A phenylalanine on one of the target's helices marks this site, at one end of a hydrophobic strip of valine and methionine side chains with acidic residues nearby. The target is 50S ribosomal protein L33 from Pseudomonadota, and the binder is a three-helix minibinder of 65 residues.

Target sequence: MADKIVIMLLNLNLERPTTLGAPFFQATVAAVMDLEVEMYFAGDSAKLLIRGVAETIHPGTAHEKSVYSFMQDAHEAGCRFFACAGAMEEHGLTLDNAIPQLDGVHGGGTFIGEVIEDHVVTLTY

Starting binder: GEEERREFREFAKMAKRIMRQYTMAEKKERNHLLMRNYAELAPKEDPRTALMLAFERMEEQVRAQ

Here is the predicted structure of the unmutated complex.
Amino acid sequence: MADKIVIMLLNLNLERPTTLGAPFFQATVAAVMDLEVEMYFAGDSAKLLIRGVAETIHPGTAHEKSVYSFMQDAHEAGCRFFACAGAMEEHGLTLDNAIPQLDGVHGGGTFIGEVIEDHVVTLTY
Amino acid sequence: GEEERREFREFAKMAKRIMRQYTMAEKKERNHLLMRNYAELAPKEDPRTALMLAFERMEEQVRAQ
Repeated sequence: MADKIVIMLLNLNLERPTTLGAPFFQATVAAVMDLEVEMYFAGDSAKLLIRGVAETIHPGTAHEKSVYSFMQDAHEAGCRFFACAGAMEEHGLTLDNAIPQLDGVHGGGTFIGEVIEDHVVTLTY
Repeated sequence: GEEERREFREFAKMAKRIMRQYTMAEKKERNHLLMRNYAELAPKEDPRTALMLAFERMEEQVRAQ
């Protein structure tokens, strides 16, 4: 039985904001279910980890709830956020300009090492 | 707003703590009820409210067993 979910955020399109809330809400649901949740920010998704970016993006019809609000919910529920190192360099993300919820930086191989475990379920966005 | 977001975050911490006390088999049953309740509420409520109500309903259902 799985007790951990690893989420890869590879293909998020920040220009289509309606798609950006769901991964974080789903992560929050998983955390409420007492699953261990890790989220890896790759590609353009890493931009969400730069301070000020996610606060300006509103995924739903309720314009008061930013993508950052969904990210805060997920992290406060216990989800861990990891930036892929290549994506950091590509987008100018640094430890100095990152949101406080960034828990670590990992190379691409780390994701594979986790997702091959029998107790891990993976989701890719 | 800000107060509603804080209430949801406190709910999420409390819910996780409650669920952690159960065995894997017990969590499986409770999470099944939780998600069934959520599916019924999600069309009628915003997602945060639906999840909180679904969790409360799940606790009532378990208590009634």

All structures and effects here are model predictions, untested by experiment. Each step applies a few swaps to the baseline, the best binder so far, and those swaps are dropped unless they produce a new baseline.

Step 1 makes Ala12Val, where the alanine rests against target Ala77, and Arg30Tyr, where the arginine has no lasting target contact. The predicted effect on binding is strongly favorable, and this becomes the baseline. Val12 still meets Ala77, while Tyr30 stays out of the interface. Binder Phe8, Lys16 and Met19 gain contacts with target Glu76, Ala77 and Met33 respectively, though helix 2 loses some of its own. Valine may fill the space better and reseat helix 1, but neither swap is tested alone.

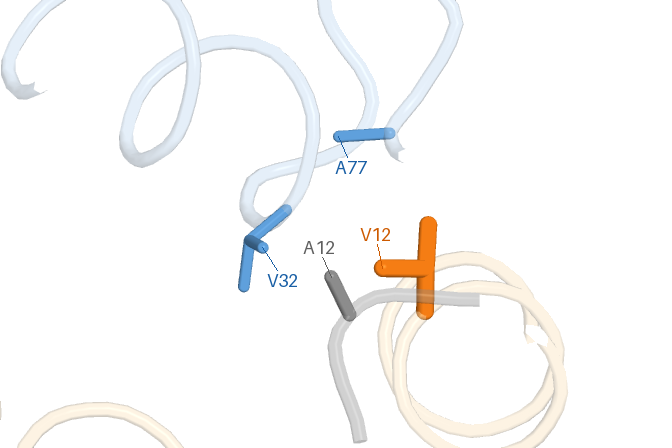
Ala12Val near target Val32 and Ala77, with the old side chain gray, the new one orange and target residues blue. Throughout, dashed lines are the polar contacts of just the one model drawn; the description keeps to bonds found in a majority of the models.

Step 2 pairs Met19Ala with Leu51Glu. The methionine lies against target Met33, and the leucine grazes target Thr28, Val29 and Val32. Following these swaps, the complex is predicted to be far less stable. Ala19 still reaches Met33, and Glu51 meets target Phe25 but sits close to target Asp73. An acid on a hydrophobic surface, beside another acid, is a likely cost.

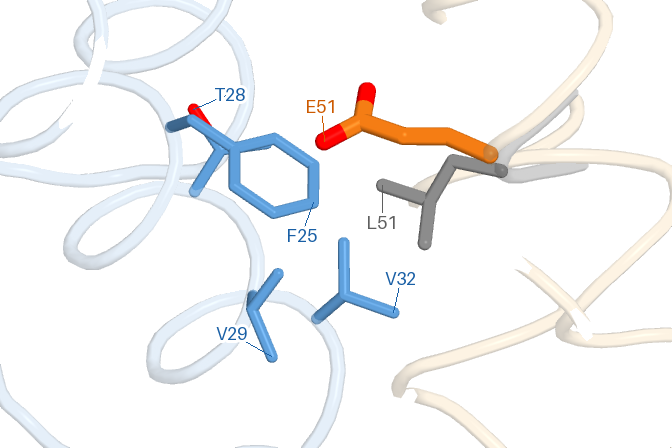
Leu51Glu with target Phe25, Thr28, Val29 and Val32.

Step 3 tries Met24Leu, at a contact with target Met1, and Glu45Tyr, at a loop position with no regular partner. Predicted binding is on par with the baseline. Leu24 keeps the Met1 contact and Tyr45 only brushes target His63, so leucine seems an adequate substitute for methionine here.

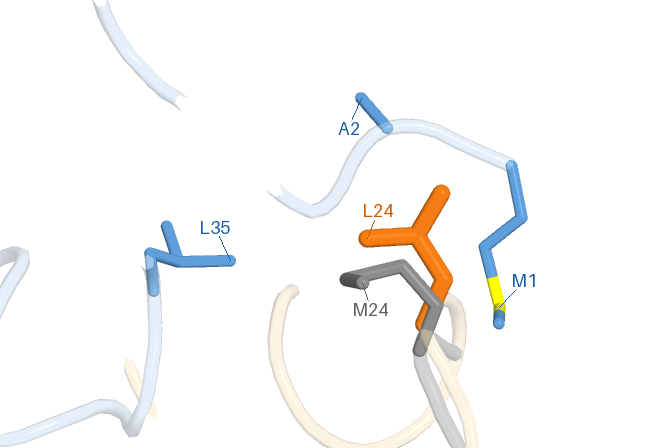
Met24Leu with target Met1, Ala2 and Leu35.

Step 4 alters the binder by Phe8Trp, Thr23Ser and Glu56Leu. Of the old residues only Phe8 engages the target, at Asp73 and Glu76. The modelled grip tightens, and all three swaps enter the baseline. Trp8 keeps those contacts, reaches target Thr28 and hydrogen-bonds to the backbone of Asp73, while Ser23 and Leu56 stay off the interface. Tryptophan offers a larger ring and an NH donor that phenylalanine lacks, a plausible contribution that cannot be separated from the other swaps.

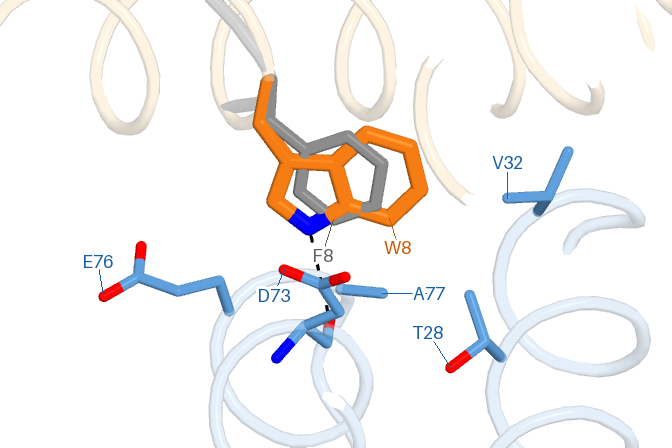
Phe8Trp among target Thr28, Val32, Asp73, Glu76 and Ala77.

Step 5 combines Met24Ile, Glu45Tyr and Met58Ala. In this baseline Met24 touches target Met1, the Glu45 backbone hydrogen-bonds to target His63, and Met58 has no consistent contact. Computed target engagement is comparable to the baseline. Both interactions survive, the hydrogen bond presumably because it needs no particular side chain.

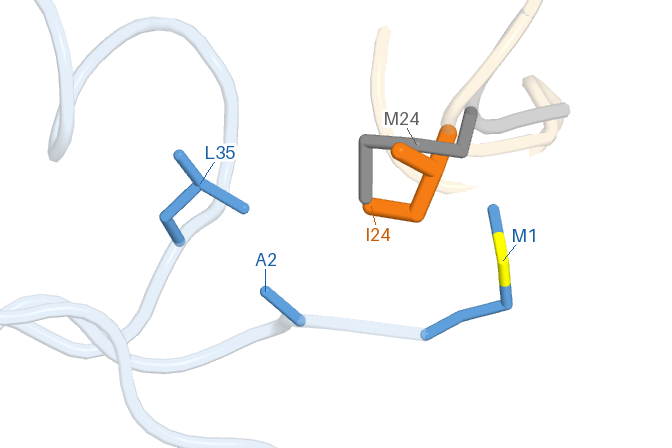
Met24Ile beside target Met1, Ala2 and Leu35.

Step 6 makes Asn31Leu, against target Met33, and Glu45Tyr, at the backbone link to target His63. The expected effect on binding is neutral. Leu31 stays on Met33, and Tyr45 loses the link. Binder Met35 leaves target Phe25 and binder Asp46 leaves His63, but new contacts from binder Met24 and Lys27 may compensate.

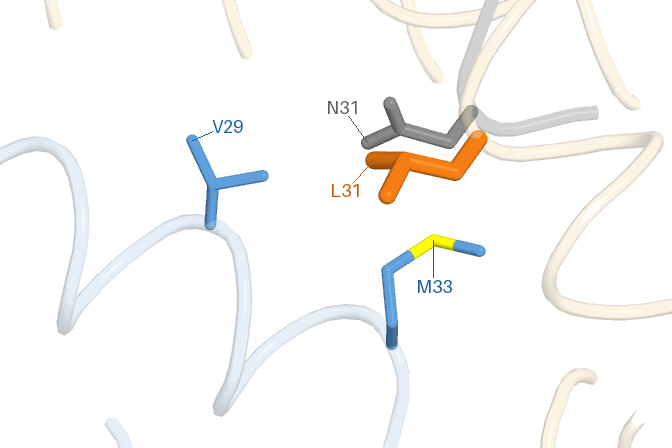
Asn31Leu with target Val29 and Met33.

Step 7 brings Arg5Tyr, Phe11Ile and Met35Phe. Arg5 forms a salt bridge with target Glu76, Phe11 leans on target Val32, and Met35 spans target Phe25 and Val29. The complex is predicted to be much less stable afterward. The binder cannot be placed reliably, so there are no new contacts to show which swap is responsible.

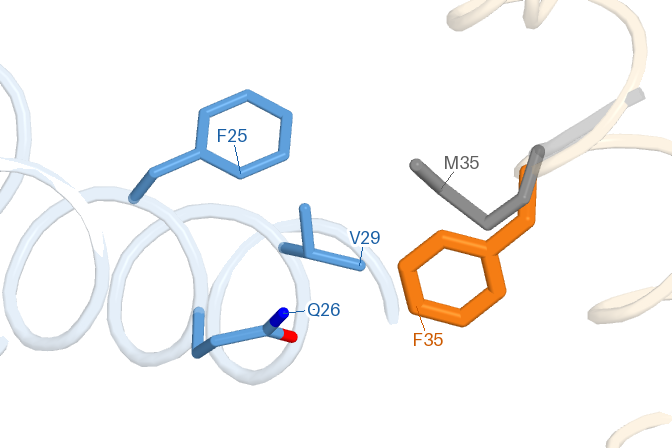
Met35Phe laid onto the baseline's pose, with target Phe25, Gln26 and Val29.

Step 8 makes Phe11Met, Ala15Phe and Met24Ile. Phe11 presses on target Val32, Ala15 just skims it, and Met24 touches target Met1. Predicted binding is worse than the baseline's. Phe15 now covers Val32, Met11 has no lasting contact, and Ile24 keeps Met1. Since Met24Ile is tolerated in step 5, the likelier cost is moving the aromatic ring one turn along the helix.

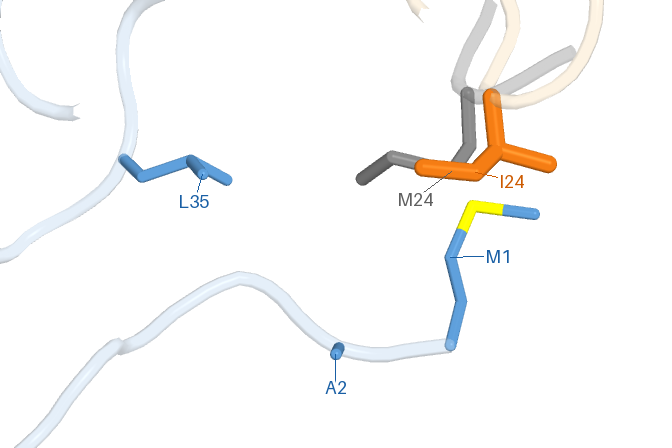
Met24Ile near target Met1, Ala2 and Leu35.

Step 9 alters the binder by Asp46Ala, next to target His63, and Leu51Tyr, on target Val29. Its modelled grip loosens. Ala46 loses His63, while Tyr51 spreads over target Phe25, Val29 and Val32. Binder Phe11 comes off Val32 and binder Met35 off Phe25, which suggests that the large ring gains its contacts at its neighbors' expense.

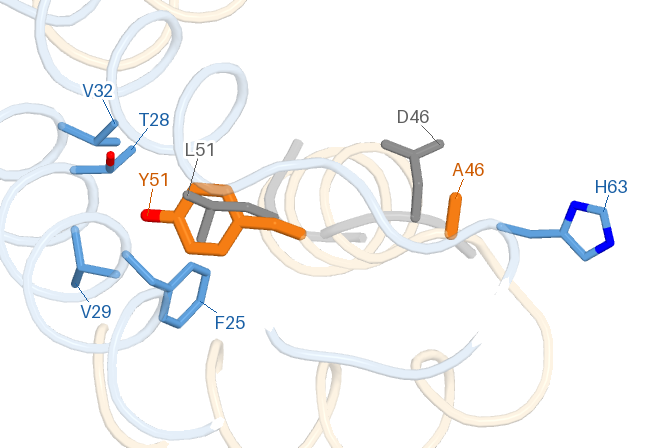
Leu51Tyr and Asp46Ala with target Phe25, Thr28, Val29, Val32 and His63.

Step 10 pairs Arg9Lys, at a salt bridge with target Glu76, and Phe11Pro, on target Val32. Computed engagement is sharply reduced, and no trustworthy bound arrangement emerges. Lysine preserves the charge, whereas proline lacks the backbone NH needed within a helix. Distortion of helix 1 is therefore the stronger suspect.

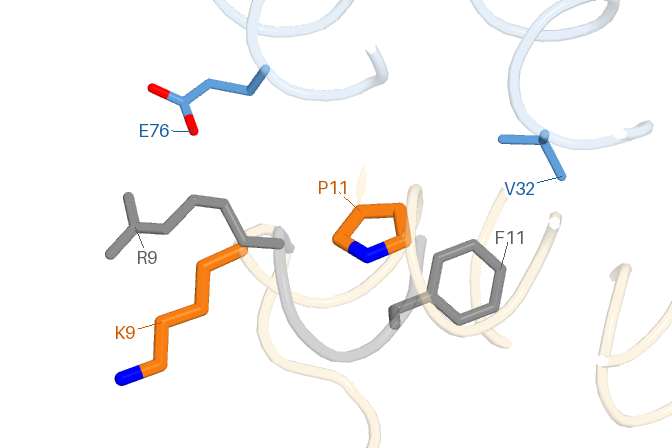
Arg9Lys and Phe11Pro laid onto the baseline's pose, with target Val32 and Glu76.

Step 11 makes Arg20Asn, where the arginine pairs with target Asp34, and Tyr38Leu, where the ring lies on target Phe25. The predicted effect on binding is unfavorable. Asn20 hardly reaches Asp34, and although Leu38 keeps Phe25, binder Met35 slips off target Phe25 and Val29. The lost salt bridge and the thinner hydrophobic cover may both matter.

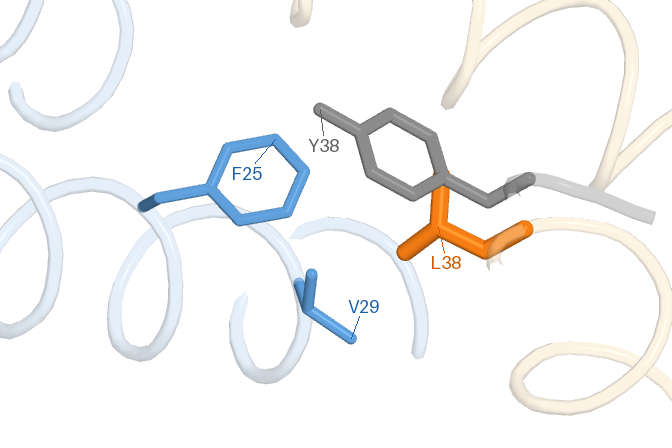
Tyr38Leu with target Phe25 and Val29.

Step 12 tries Lys27Tyr and Asp46Gln. The lysine hydrogen-bonds to the backbone of target Met33, and the aspartate sits against target His63. Following these swaps, the modelled complex is less stable. Tyr27 keeps the bond and adds packing against target Met33 and Leu35, while Gln46 loses His63. That contact also disappears in the neutral step 6, so the contacts leave this result unexplained.

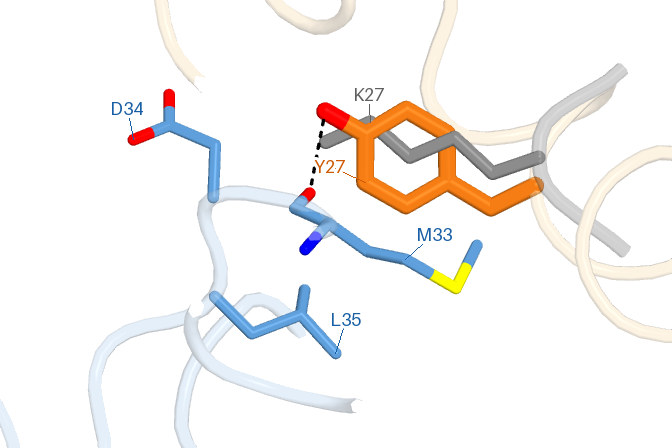
Lys27Tyr beside target Met33, Asp34 and Leu35.

Step 13 combines Ala15Val, at the edge of target Val32, with Pro47Met, where the proline nestles among target His63, Lys65 and Phe70. Predicted binding is far worse than the baseline's. Met47 keeps Phe70 but exchanges the others for target Phe25. Val15 settles on Val32, and binder position 11 loses it, as in step 8. Crowding at position 15 and the loss of a rigid proline at the start of helix 3 are both plausible causes.

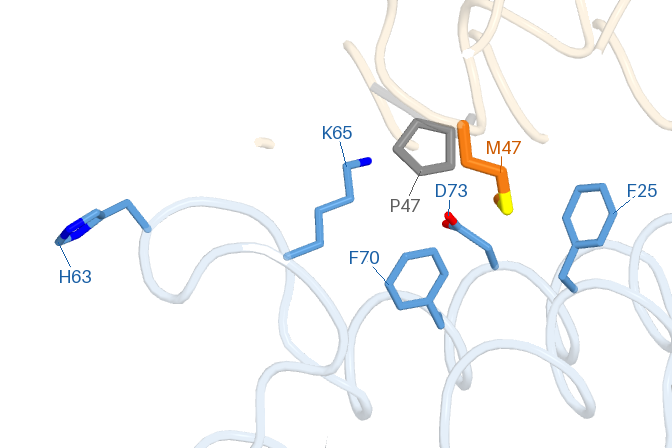
Pro47Met among target Phe25, His63, Lys65, Phe70 and Asp73.

Step 14 alters the binder by Arg5Glu, Met24Leu and Ala25Glu. Arg5 pairs with target Glu76, Met24 touches target Met1, and Ala25 has no regular partner. The expected grip stays about as it is. Leu24 keeps Met1 and Glu25 remains free, while Glu5 gives up the salt bridge and lies near the like charge of target Asp73. That bridge may be dispensable, or new contacts from binder Lys27 and Leu51 may offset its loss.

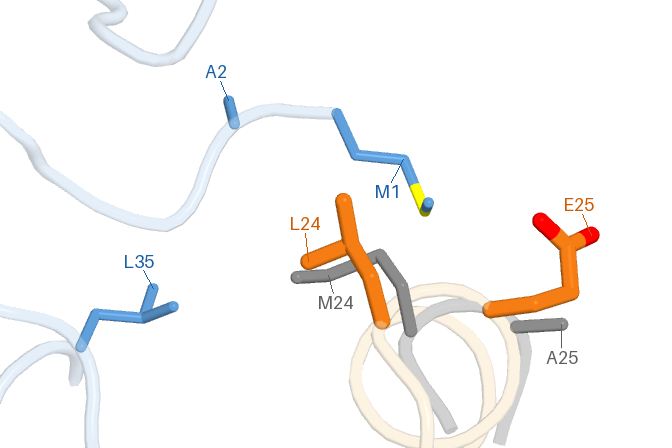
Met24Leu and Ala25Glu with target Met1, Ala2 and Leu35.

Step 15 brings Arg9Asn, Met24Trp and Tyr38Phe, at contacts with target Glu76, Met1 and Phe25 respectively. Computed engagement falls far below the baseline. Trp24 covers target Met1 and Ala2, and Phe38 keeps Phe25, but Asn9 scarcely reaches Glu76. Losing the arginine's salt bridge and packing is the most visible explanation, though the other swaps may contribute.

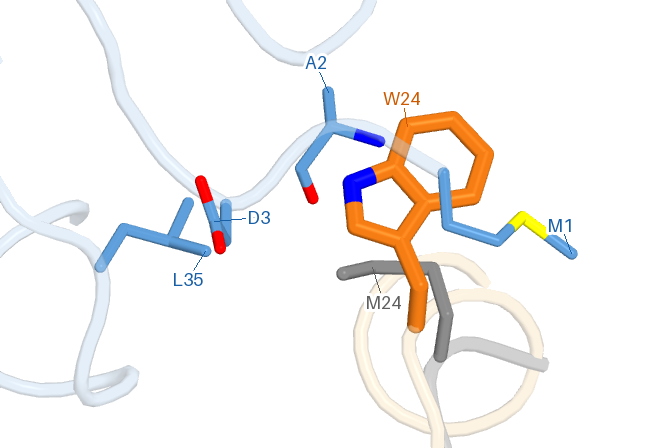
Met24Trp with target Met1, Ala2, Asp3 and Leu35.

Step 16 makes Arg20Ala, Glu45Ala and Pro47Asp. Arg20 pairs with target Asp34, the Glu45 backbone bonds to target His63, and Pro47 meets target His63, Lys65 and Phe70. The predicted effect on binding is unfavorable. Ala20 only grazes Asp34, Ala45 loses its bond, and Asp47 retains just Phe70. The binder appears to give up support in separate parts of the site at once.

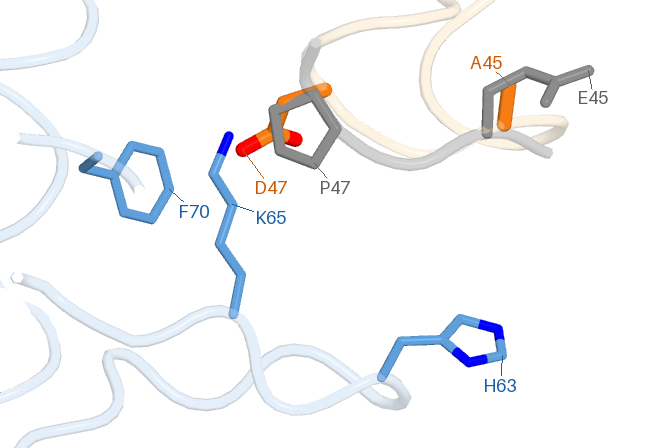
Pro47Asp and Glu45Ala with target His63, Lys65 and Phe70.

Step 17 pairs Tyr38Ala, on target Phe25, with Pro47Glu, among target His63, Lys65 and Phe70. The resulting complex is predicted to be less stable. Ala38 no longer reaches the target, and binder Met35 also leaves Phe25. Glu47 lies against Phe25 and Phe70, where a charged side chain is probably a poor replacement for the lost nonpolar cover.

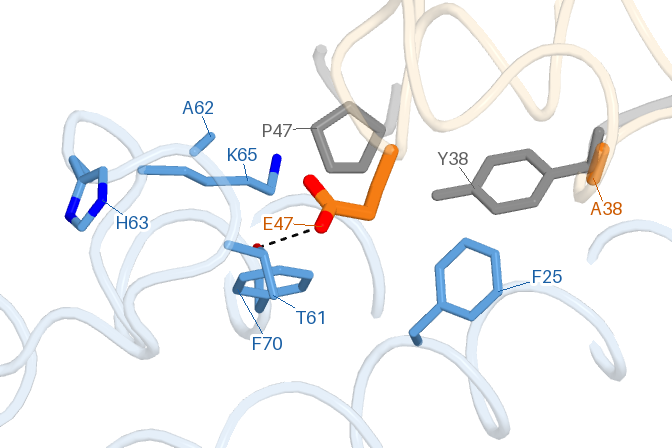
Pro47Glu and Tyr38Ala with target residues including Phe25, His63, Lys65 and Phe70.

Step 18 tries Lys16His and Lys27Asn. Lys16 hydrogen-bonds to the backbones of target Ala31 and Ala77 and lies along target Asp34, while Lys27 bonds to the backbone of target Met33. Predicted binding is much worse than the baseline's, and the binder's position is too uncertain to read contacts. The shorter side chains may fail to reach those backbone oxygens.

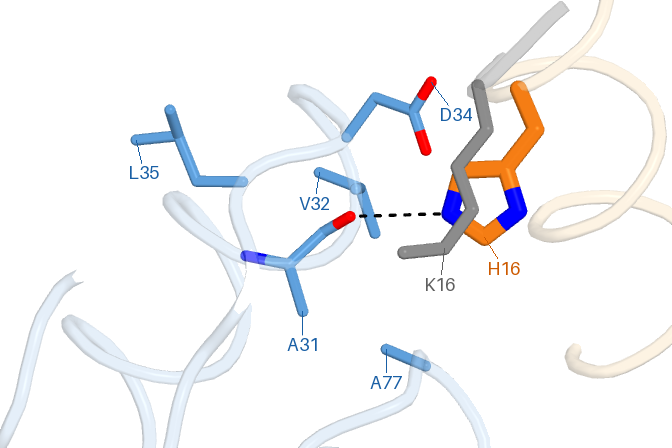
Lys16His with target Ala31, Val32, Asp34, Leu35 and Ala77.

Step 19 alters the binder by Val12Thr, Tyr38Val and Arg48Pro. Val12 touches target Ala77, Tyr38 touches target Phe25, and Arg48 forms a salt bridge with target Asp73 close to the like-charged target Lys65. The modelled grip loosens. Thr12 and Val38 keep their partners, Pro48 rests on Lys65 without the bridge, and binder Met35 leaves Phe25. The missing charge pair and weaker hydrophobic packing could each play a part.

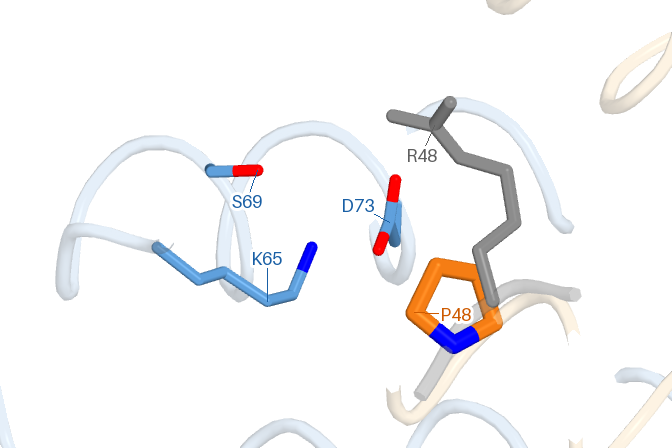
Arg48Pro with target Lys65, Ser69 and Asp73.

The best design overall comes from step 4 and carries Phe8Trp, Ala12Val, Thr23Ser, Arg30Tyr and Glu56Leu. It is predicted to bind far better than the starting binder, with a confidently modelled interface.

Final binder: GEEERREWREFVKMAKRIMRQYSMAEKKEYNHLLMRNYAELAPKEDPRTALMLAFLRMEEQVRAQ

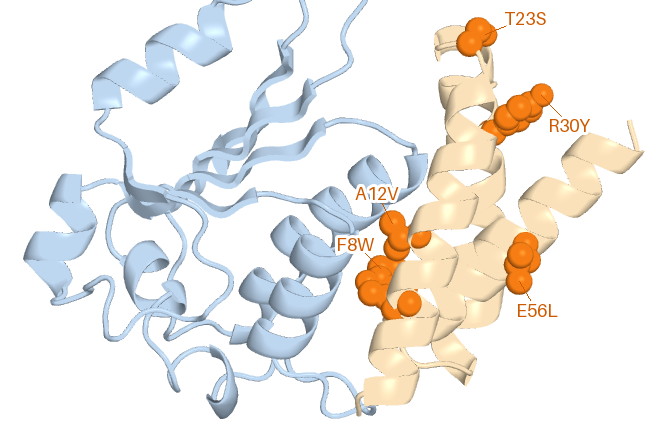
The whole final complex, with the target pale blue, the binder pale orange and the side chains that differ from the start as orange spheres.

Because the swaps come in groups, the preferences of single positions are inferences. The predictions favor a binder whose helix 1 places tryptophan at 8 against target Thr28, Asp73 and Glu76, and valine at 12 against target Ala77. Over target Val32 they favor phenylalanine at 11 with a small alanine at 15. Binder Tyr38, Met35 and Leu51 provide hydrophobic cover for target Phe25 and Val29, and the compact binder Pro47 suits target His63, Lys65 and Phe70.

Around that core, the predictions favor long, positive side chains: binder Arg9, Arg20 and Arg48 for target Glu76, Asp34 and Asp73 respectively, and binder Lys16 and Lys27 for the target's backbone. There is some freedom at binder positions 5, 31 and 45, and position 24 accepts leucine or isoleucine. The predictions argue against shortening the favored basic residues, shrinking Tyr38, enlarging Ala15, replacing Pro47, placing proline within helix 1, or putting an acid or a bulky ring at position 51.